Engineer: What surface does this antibody Fv cover on its target, a RelE/StbE family addiction module toxin from Bacteroides?

The target sequence is: MKIQYDIEAKRQIGEIFKYGKMKFGVQTALKYKEKLREKISTLKQNPLIGNIEWLLTDEEHEYRFLLVKPYKIIYSIKGDIIRIHLFWHIHRNPDILKDYPIGVCEEVSPYGKM

The starting design is: VH: QVQLQESGPGLVKPSETLSLTCTVSGFSISRAFWHWVRQAPGKGLEWLGVIYYDSPIQYNTPFTSRLTISVDTSKNQFSLKLSSVTAADTAVYYCARSKLSALHHWGQGTLVTVSS VL: EIVLTQSPDFQSVTPKEKVTITCRASQSVYSVLHWYQQKPDQSPKLLIKHAKTLESGIPSRFSGSGSGTDFTLTINSLEAEDAATYYCQQAQEFPLTFGQGTKLEIK

Here is the predicted structure of the unmutated complex.
């Protein structure tokens, strides 16, 4: 199984780290980032371990999540690829989730093809 | 068209097990969220639990020790078993399918009376 | 568990009038709230999903609004066939819960 990050997920990791560094210091931010990475790496052996995200899941698309408080790590599985879509703060309005472009991970040109 | 139909005994004795089956047509049971909901006579709706494909996701807290929801994919059916019933379990029982957390499709309901 | 409290419990209404039913959640459910209509001796029917999205096939006289803890179902010009009990339901967290219902009768 391979892990791929959507562009939005990469952006959100950067923002989580920046916020954590400013608020709690660099050591705490690095510890938290490592905790996220370790949790995500467990998917390589157990891709179905995350709970179903039933607010996003329909007959066409199955989404799951891992929890590393205060963030949900939203992911899906397609073939042998595990796609990390979003890092979602659990107190953030879930209606906004539906507005995010959860889609195919692909190389994105500067012109923003999705 | 997705259609759901409840079936099972209309009368169950106290302390016995209530057993119902929901037959699904027009859609494969393997790709959706399946619910049981009940309504006591003259009362409101009470959610019992949900299963995703063949894996129970959640039972309502008062029912966790008495309730089993299961799937038979070969018959395109899912089932309810509620053990140790009392008169308080007398209700119309509905099976339902949800899409993005909203209960889109409902069976017609079946009345189960718990009486000696 | 999230408690949903509807108001009013009962309302006798005249055709062509505007009807408003409210649902208040004991904690924020954001917009993860749905409305159902149940006519006598029938199963519930989905009307409004996610607070304000009209379900396919539902007449446009029905509308929903609100977010967080306070929600409203509106029937802009009541028709005789709208006599029913109306339920709100949250799905923000398990267990799923319903309001106690609002019964509308035609006067």
């Amino acid at each position: 199984m391979k892990i791929q990050y959507d562009i939005e997920a990469k952006r959100q990791i950067g923002e989580i780290f920046k916020y954590g560094k400013m608020k709690f210091g660099v050591q705490t931010a690095l510890k938290y980032k490592e905790k996220l990475r370790e949790k995500i790496s467990t998917l390589k052996q157990n891709p179905l371990i995350g709970n179903i995200e039933w607010l996003l899941t329909d007959e066409e698309h199955e989404y799951r999540f891992l929890l590393v408080k205060p963030y949900k790590i939203i992911y899906s599985i397609k073939g042998d690829i595990i796609r990390i879509h979003l890092f979602w703060h659990i107190h953030r309005n879930p209606d906004i989730l539906k507005d995010y472009p959860i889609g195919v991970c692909e190389e994105v040109s500067p012109y923003g093809k999705m | 068209q997705v259609q759901l139909q409840e079936s099972g005994p209309g009368l169950v004795k106290p302390s016995e097990t209530l057993s119902l089956t929901c037959t699904v047509s027009g859609f494969s049971i393997s790709r959706a969220f399946w619910h049981w909901v009940r309504q006591a006579p003259g009362k409101g709706l009470e959610w019992l639990g949900v299963i995703y494909y063949d894996s129970p996701i959640q039972y309502n807290t008062p029912f966790t020790s008495r309730l089993t929801i299961s799937v038979d994919t070969s018959k395109n059916q899912f089932s309810l078993k509620l053990s140790s019933v009392t008169a308080a379990d007398t209700a119309v029982y509905y099976c339902a399918r949800s899409k993005l957390s909203a209960l889109h499709h409902w069976g017609q309901g079946t009345l189960v009376t718990v009486s000696s | 568990e999230i408690v949903l409290t509807q108001s009013p419990d009962f309302q006798s209404v005249t055709p062509k009038e505007k009807v408003t039913i409210t649902c208040r959640a004991s904690q924020s459910v954001y917009s993860v709230l749905h409305w159902y209509q149940q006519k006598p001796d029938q199963s519930p029917k989905l009307l409004i999903k996610h607070a304000k999205t009209l379900e396919s096939g539902i007449p446009s006289r029905f509308s929903g609004s609100g977010s967080g803890t306070d929600f409203t179902l509106t029937i802009n010009s009541l028709e005789a066939e709208d006599a029913a009990t109306y339920y709100c339901q949250q799905a923000q967290e398990f267990p799923l819960t319903f309001g106690q219902g609002t019964k509308l009768e035609i006067k």

Analyst: It covers a stretch running from hydrophobic target I52 and W54 to acidic E59 and E62, plus a patch around target P94 and D95. Numbering is sequential along each chain, not by an antibody scheme. All structures and binding effects here are computed predictions, not laboratory measurements.

Engineer: The first trial combines heavy-chain F27H with light-chain H50D/L96E. What happens?

Analyst: Heavy-chain F27 rests against target E59 and light-chain L96 against target W54, while light-chain H50 has no steady partner. Predicted binding is far weaker than for the start, which stays. No reliable pose emerges, so I can only infer that a charge beside the tryptophan may be costly.

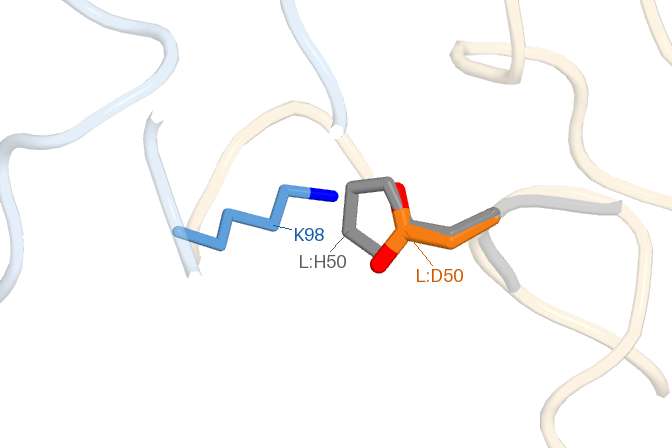
Light-chain H50D near target K98, overlaid on the earlier pose, with the old side chain gray, the new one orange and the target blue. Each close-up shows one of several predicted models, with close polar atoms joined by dashes; some don't hold up in repeat predictions, and the text doesn't count them.

Engineer: What about light-chain Q92L?

Analyst: This CDR-L3 glutamine grazes target L55 and P94. The variant comes out ahead in the prediction and becomes the best design so far. Leucine also only grazes them, but target W54 gains a contact with heavy-chain S98 and a hydrogen bond to the light-chain A91 backbone. A nonpolar side chain may settle the loop against this hydrophobic spot.

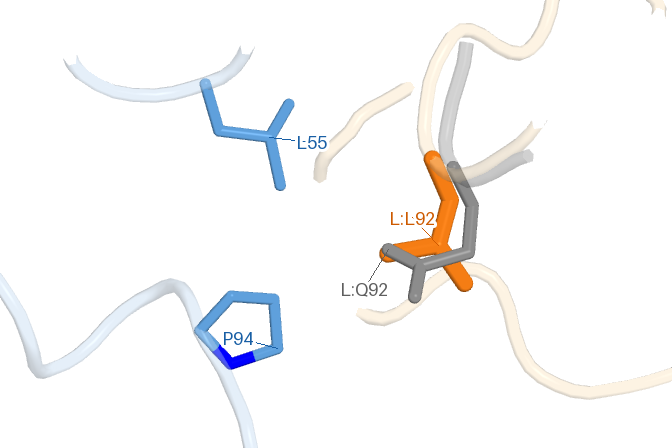
Light-chain Q92L beside target L55 and P94.

Engineer: And adding heavy-chain W34L/P56L?

Analyst: Neither original residue touches the target steadily. The pair outperforms in silico and is carried forward. In CDR-H2, heavy-chain L56 and S55 now lie against target I52, and S55 hydrogen-bonds to target R64, though heavy-chain S98 leaves target W54. Replacing proline may let the loop approach, but heavy-chain L34 could contribute indirectly.

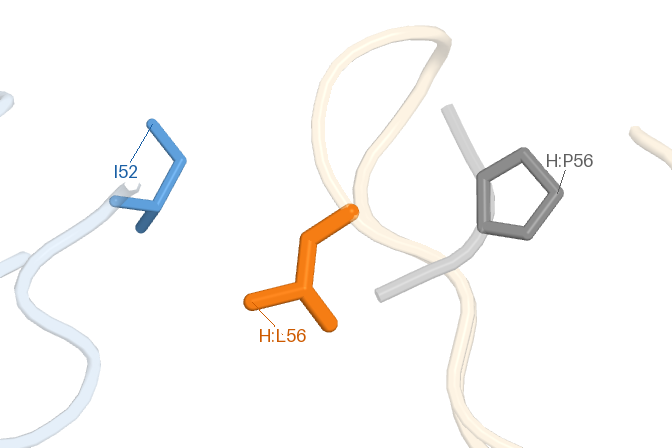
Heavy-chain P56L beside target I52.

Engineer: How does heavy-chain K99R fare?

Analyst: This CDR-H3 lysine paired with target E59 at the start but now has no stable contact. Predicted binding is about the same, so lysine stays. Arginine finds no partner either, which probably explains the tie.

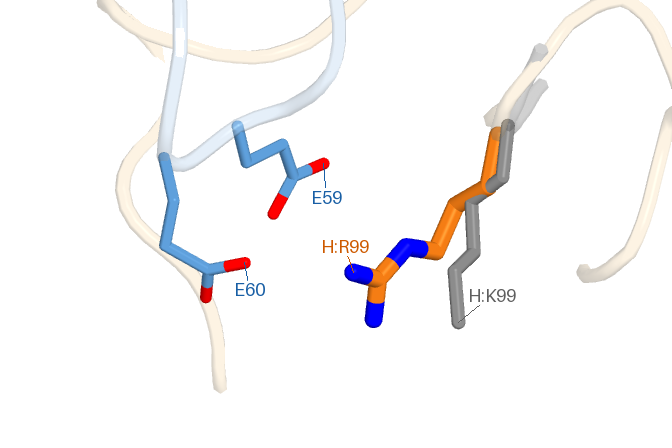
Heavy-chain K99R with target E59 and E60.

Engineer: Next is heavy-chain F33W/H35S with light-chain Y30N.

Analyst: Heavy-chain F33 touches target I52, W54 and T57, and heavy-chain H35 also meets W54. Light-chain Y30 covers target N93 and P94 and hydrogen-bonds to the target H91 backbone. The variant is a far poorer predicted binder. Tryptophan adds a bond to the target T57 backbone, but serine loses W54, asparagine loses H91, and CDR-H2 sheds contacts. The smaller side chains may leave gaps, or the larger ring may displace CDR-H2.

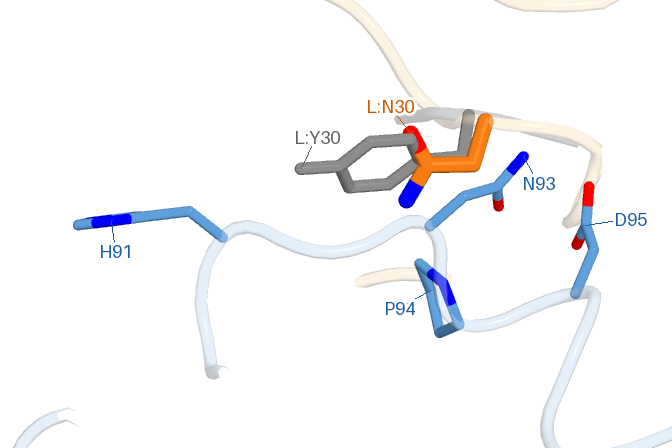
Light-chain Y30N with target H91, N93, P94 and D95.

Engineer: What about heavy-chain Y53R/S101H with light-chain A91S?

Analyst: Heavy-chain Y53 has no steady contact, heavy-chain S101 touches target W54, and the light-chain A91 backbone bonds to that tryptophan. Predicted binding is stronger, and all three substitutions join the best design so far. Heavy-chain R53 forms a salt bridge with target E62. Heavy-chain H101 hydrogen-bonds to the backbone of target W54 and L55 and presses against both and K98, while light-chain S91 keeps the backbone bond. Charge pairing and a ring able to both pack and hydrogen-bond plausibly help, though neither is isolated.

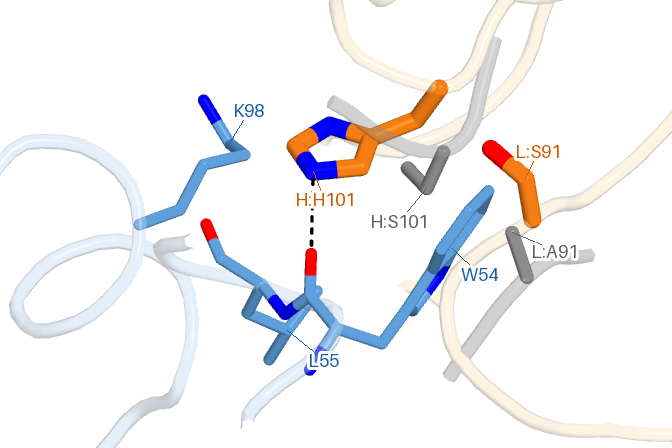
Heavy-chain S101H and light-chain A91S with target W54, L55 and K98.

Engineer: What does heavy-chain K99R do on this background?

Analyst: The lysine now brushes target E59. The prediction comes out level, and lysine is retained. Arginine makes no lasting contact, suggesting that this position contributes little here.

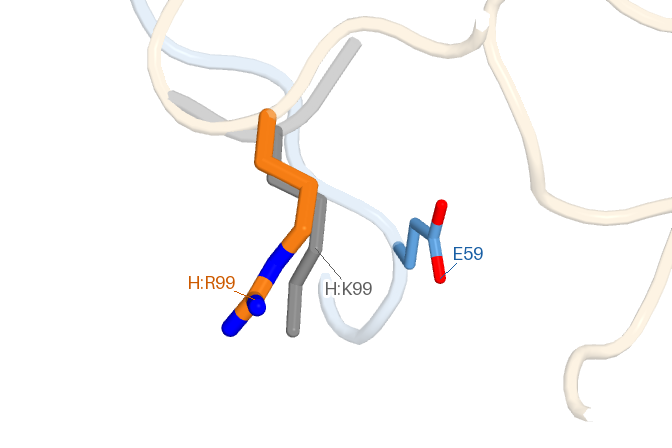
Heavy-chain K99R with target E59.

Engineer: And heavy-chain R53N/H101M with light-chain S31N?

Analyst: Heavy-chain R53 pairs with target E62, heavy-chain H101 holds target W54, L55 and K98, and light-chain S31 bonds to target D95 through backbone and side chain. This trial falls far behind in the prediction. The pose shifts, the salt bridge goes, methionine keeps only packing with W54, and light-chain N31 loses the backbone bond. Losing several polar anchors together is the likely cause.

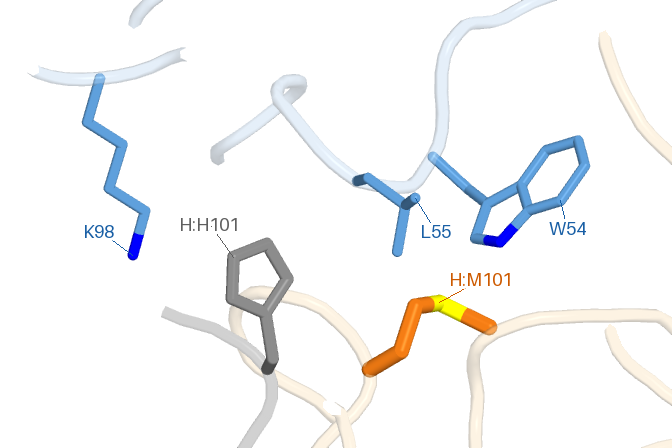
Heavy-chain H101M with target W54, L55 and K98.

Engineer: What about light-chain S91D alone?

Analyst: The serine's backbone hydrogen-bonds to target W54. With aspartate, predicted binding is much weaker. The antibody adopts a different pose, where light-chain D91 bonds to target V26 and Q27. Alanine and serine both fit beside W54, so the original site probably cannot accommodate a larger, charged group that is costly to remove from water.

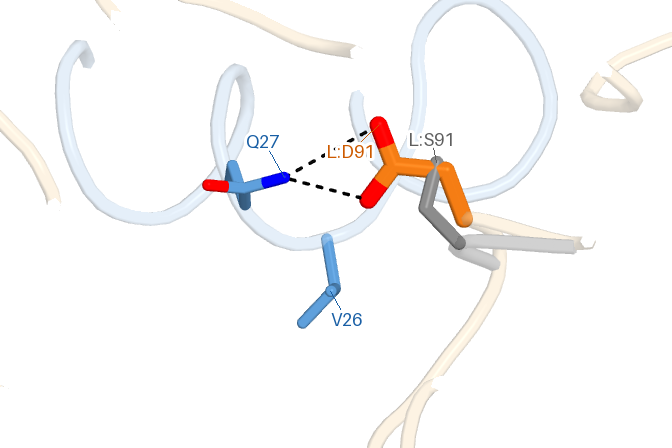
Light-chain S91D with target V26 and Q27, the old binder laid onto the variant's pose.

Engineer: The next trial is heavy-chain Y52F/S55G with light-chain V32A.

Analyst: Heavy-chain Y52 lies against target I52, T57 and E62, hydrogen-bonding to E62. Heavy-chain S55 touches target I52 and bonds to R64, and light-chain V32 meets target K98. The variant underperforms badly in silico. Phenylalanine keeps only I52, while glycine and alanine lose their contacts. New bonds from heavy-chain R53 to the target backbone apparently cannot make up for the missing hydroxyls and packing.

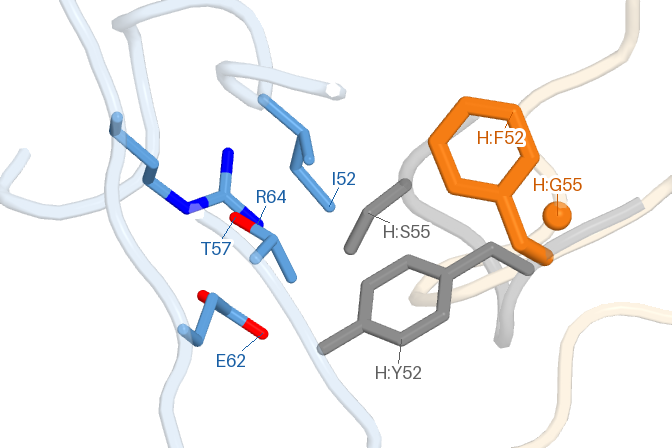
Heavy-chain Y52F/S55G with target I52, T57, E62 and R64.

Engineer: How about light-chain Y30L/V32A?

Analyst: In CDR-L1, the tyrosine spans target N93, P94 and D95, and the valine touches target K98. The result is a much poorer predicted binder. Both replacements reach target Y111 instead, leucine only faintly, and light-chain S31 loses its backbone bond to target D95. The loop may need the broad ring, the valine or both to sit on this patch.

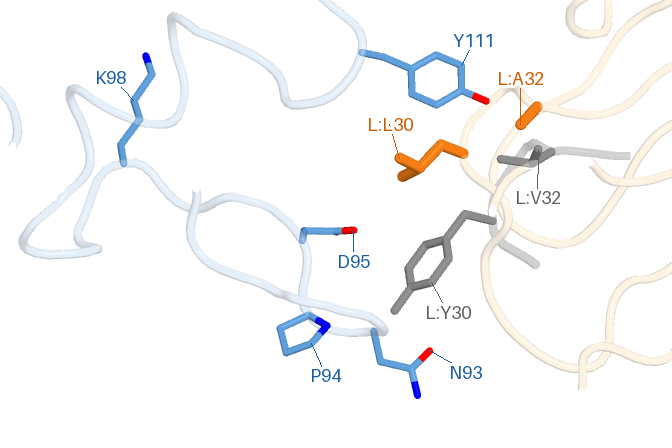
Light-chain Y30L/V32A with target N93, P94, D95, K98 and Y111.

Engineer: And heavy-chain R31S/F33Y with light-chain L92T?

Analyst: Heavy-chain R31 lies along target E59 and forms a salt bridge with E60. Heavy-chain F33 touches target W54 and T57, and light-chain L92 touches target P94. Predicted binding is far weaker. Tyrosine preserves the ring's contacts, but serine loses the salt bridge and threonine hardly reaches P94. Those losses seem the likeliest causes.

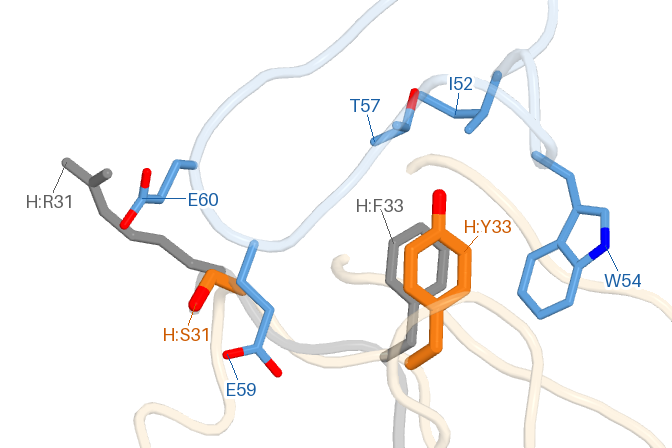
Heavy-chain R31S/F33Y with target I52, W54, T57, E59 and E60.

Engineer: What follows from heavy-chain L56Y/K99H with light-chain F94L?

Analyst: Heavy-chain L56 sits against target I52, heavy-chain K99 skims target E59, and light-chain F94 leans on target W54. The combination comes out behind in the prediction. Tyrosine still meets I52, but heavy-chain S55 loses target I52 and R64, histidine has no steady partner, and leucine scarcely reaches W54. Crowding in CDR-H2 or thinner cover over the tryptophan could be responsible.

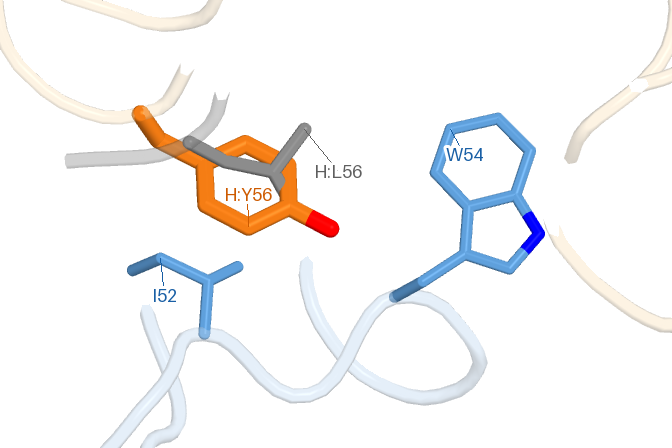
Heavy-chain L56Y with target I52 and W54.

Engineer: Next is heavy-chain Y52F/H101E with light-chain V32A.

Analyst: Heavy-chain Y52 bonds to target E62, and heavy-chain H101 to the backbone of target W54 and L55. That histidine and light-chain V32 both touch target K98. The variant underperforms in silico. Those hydrogen bonds disappear and alanine only grazes K98, although glutamate forms a salt bridge with it. The drop is smaller than in the other trial sharing heavy-chain Y52F and light-chain V32A, perhaps because of that bridge or because heavy-chain S55 remains.

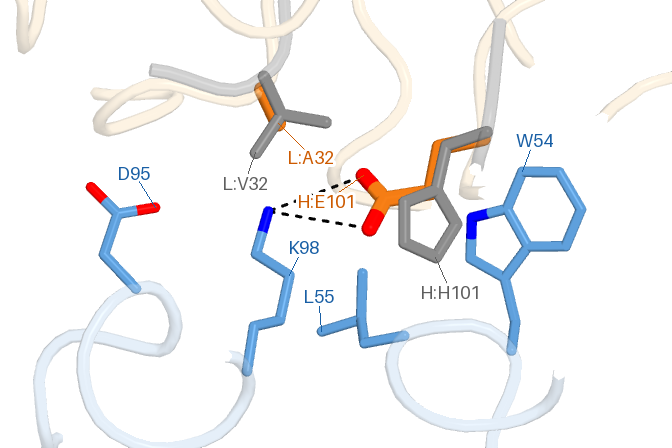
Heavy-chain H101E and light-chain V32A with target W54, L55, D95 and K98.

Engineer: What about light-chain L92I/F94W?

Analyst: The leucine contacts target P94 and the phenylalanine target W54. Predicted binding is essentially unchanged, so the best design so far stays. Isoleucine meets target L55 and P94, and tryptophan keeps W54 covered. These positions seem to tolerate substitutions that preserve their aliphatic and aromatic character.

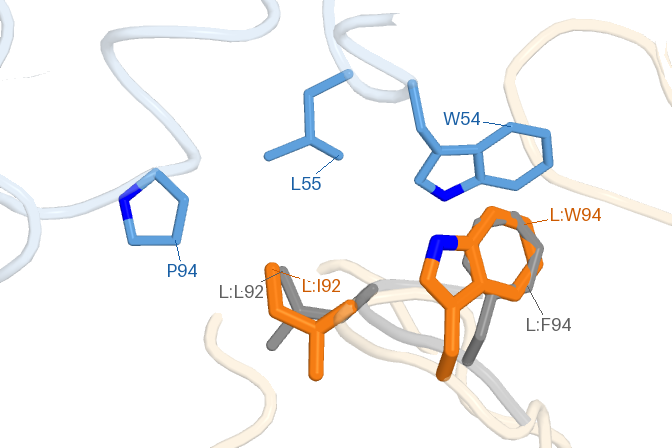
Light-chain L92I/F94W with target W54, L55 and P94.

Engineer: And heavy-chain H101M/A102S with light-chain S91G?

Analyst: Heavy-chain H101 engages target W54, L55 and K98, heavy-chain A102 has no regular partner, and the light-chain S91 backbone bonds to target W54. This one lands far behind in the prediction. Methionine merely touches W54, and the backbone bond passes from light-chain position 91 to L92. Methionine cannot replace histidine's hydrogen bonds, and glycine may loosen the loop.

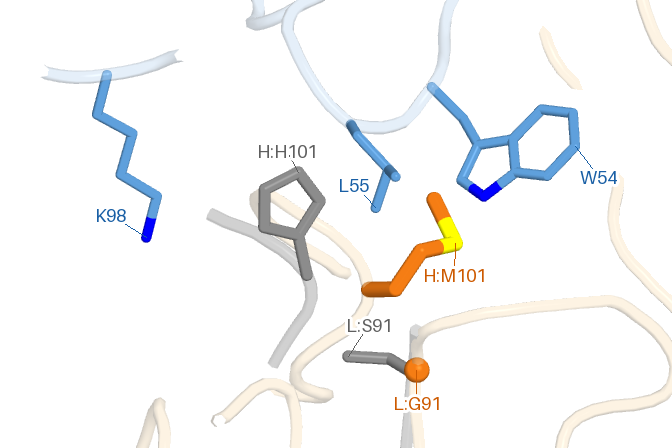
Heavy-chain H101M and light-chain S91G with target W54, L55 and K98.

Engineer: How does light-chain S31L do?

Analyst: Serine bonds to target D95 through both hydroxyl and backbone. Leucine gives a poorer predicted binder. It keeps the backbone bond and rests against D95, but the side-chain bond is gone, and heavy-chain H101 and light-chain H50 lose target K98. The carboxylate probably prefers a small hydrogen-bond donor to hydrophobic bulk.

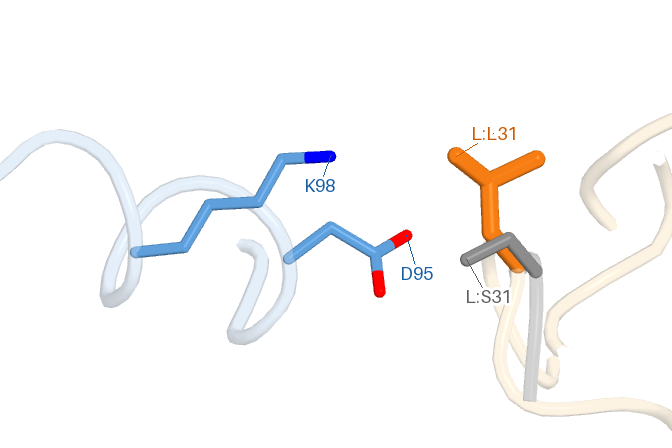
Light-chain S31L with target D95 and K98.

Engineer: What about heavy-chain R31H/R97Y with light-chain L92M?

Analyst: Heavy-chain R31 and R97 form salt bridges with target E60 and E59 respectively, and light-chain L92 touches target P94. Predicted binding is much weaker. Both bridges vanish, as do the bonds from heavy-chain H101 to the target backbone. Tyrosine hydrogen-bonds to E59 and methionine meets target L55 and P94, but these likely cannot offset losing positive charge at an acidic loop.

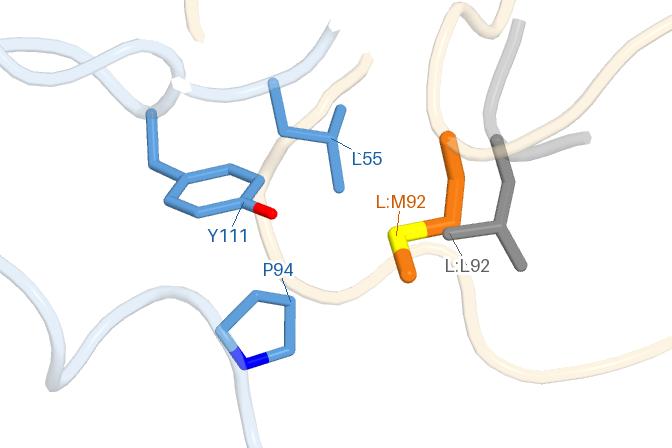
Light-chain L92M with target L55, P94 and Y111.

Engineer: Which design is best overall?

Analyst: The one carrying heavy-chain W34L/Y53R/P56L/S101H and light-chain A91S/Q92L. It is a far better predicted binder than the start, with a confidently modelled interface.

Its sequence is: VH: QVQLQESGPGLVKPSETLSLTCTVSGFSISRAFLHWVRQAPGKGLEWLGVIYRDSLIQYNTPFTSRLTISVDTSKNQFSLKLSSVTAADTAVYYCARSKLHALHHWGQGTLVTVSS VL: EIVLTQSPDFQSVTPKEKVTITCRASQSVYSVLHWYQQKPDQSPKLLIKHAKTLESGIPSRFSGSGSGTDFTLTINSLEAEDAATYYCQQSLEFPLTFGQGTKLEIK

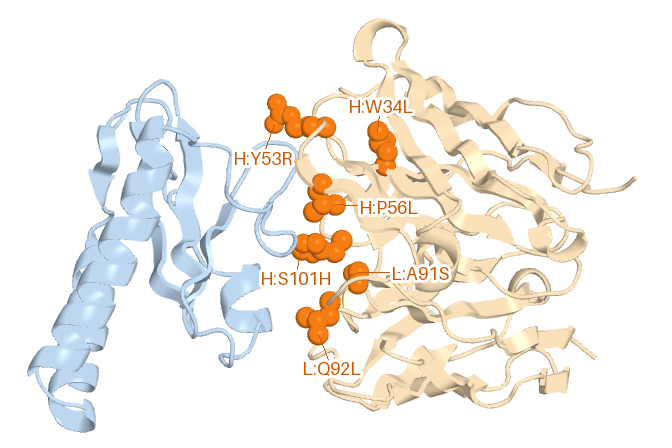
The whole final complex, with the target pale blue, the binder pale orange and side chains that differ from the start as orange spheres.

Engineer: So what does this target want from a binder?

Analyst: The predictions favor rings around target W54: heavy-chain F33, light-chain F94 and heavy-chain H101, which also bonds to the target backbone. For target E59, E60 and E62, they favor arginines at heavy-chain 97, 31 and 53, plus the hydroxyl of heavy-chain Y52. Heavy-chain S55 and L56 cover target I52, with the serine reaching target R64. Across target N93 to K98, they favor light-chain Y30, a small donor at light-chain 31, and aliphatic side chains at light-chain 32 and 92.

The clearest things to avoid, each shown by a single substitution, are aspartate at light-chain 91 and leucine at light-chain 31. The predictions also disfavor removing the salt-bridging arginines, trimming contacting rings and hydroxyls, or placing methionine at heavy-chain 101, though that evidence comes from combined substitutions.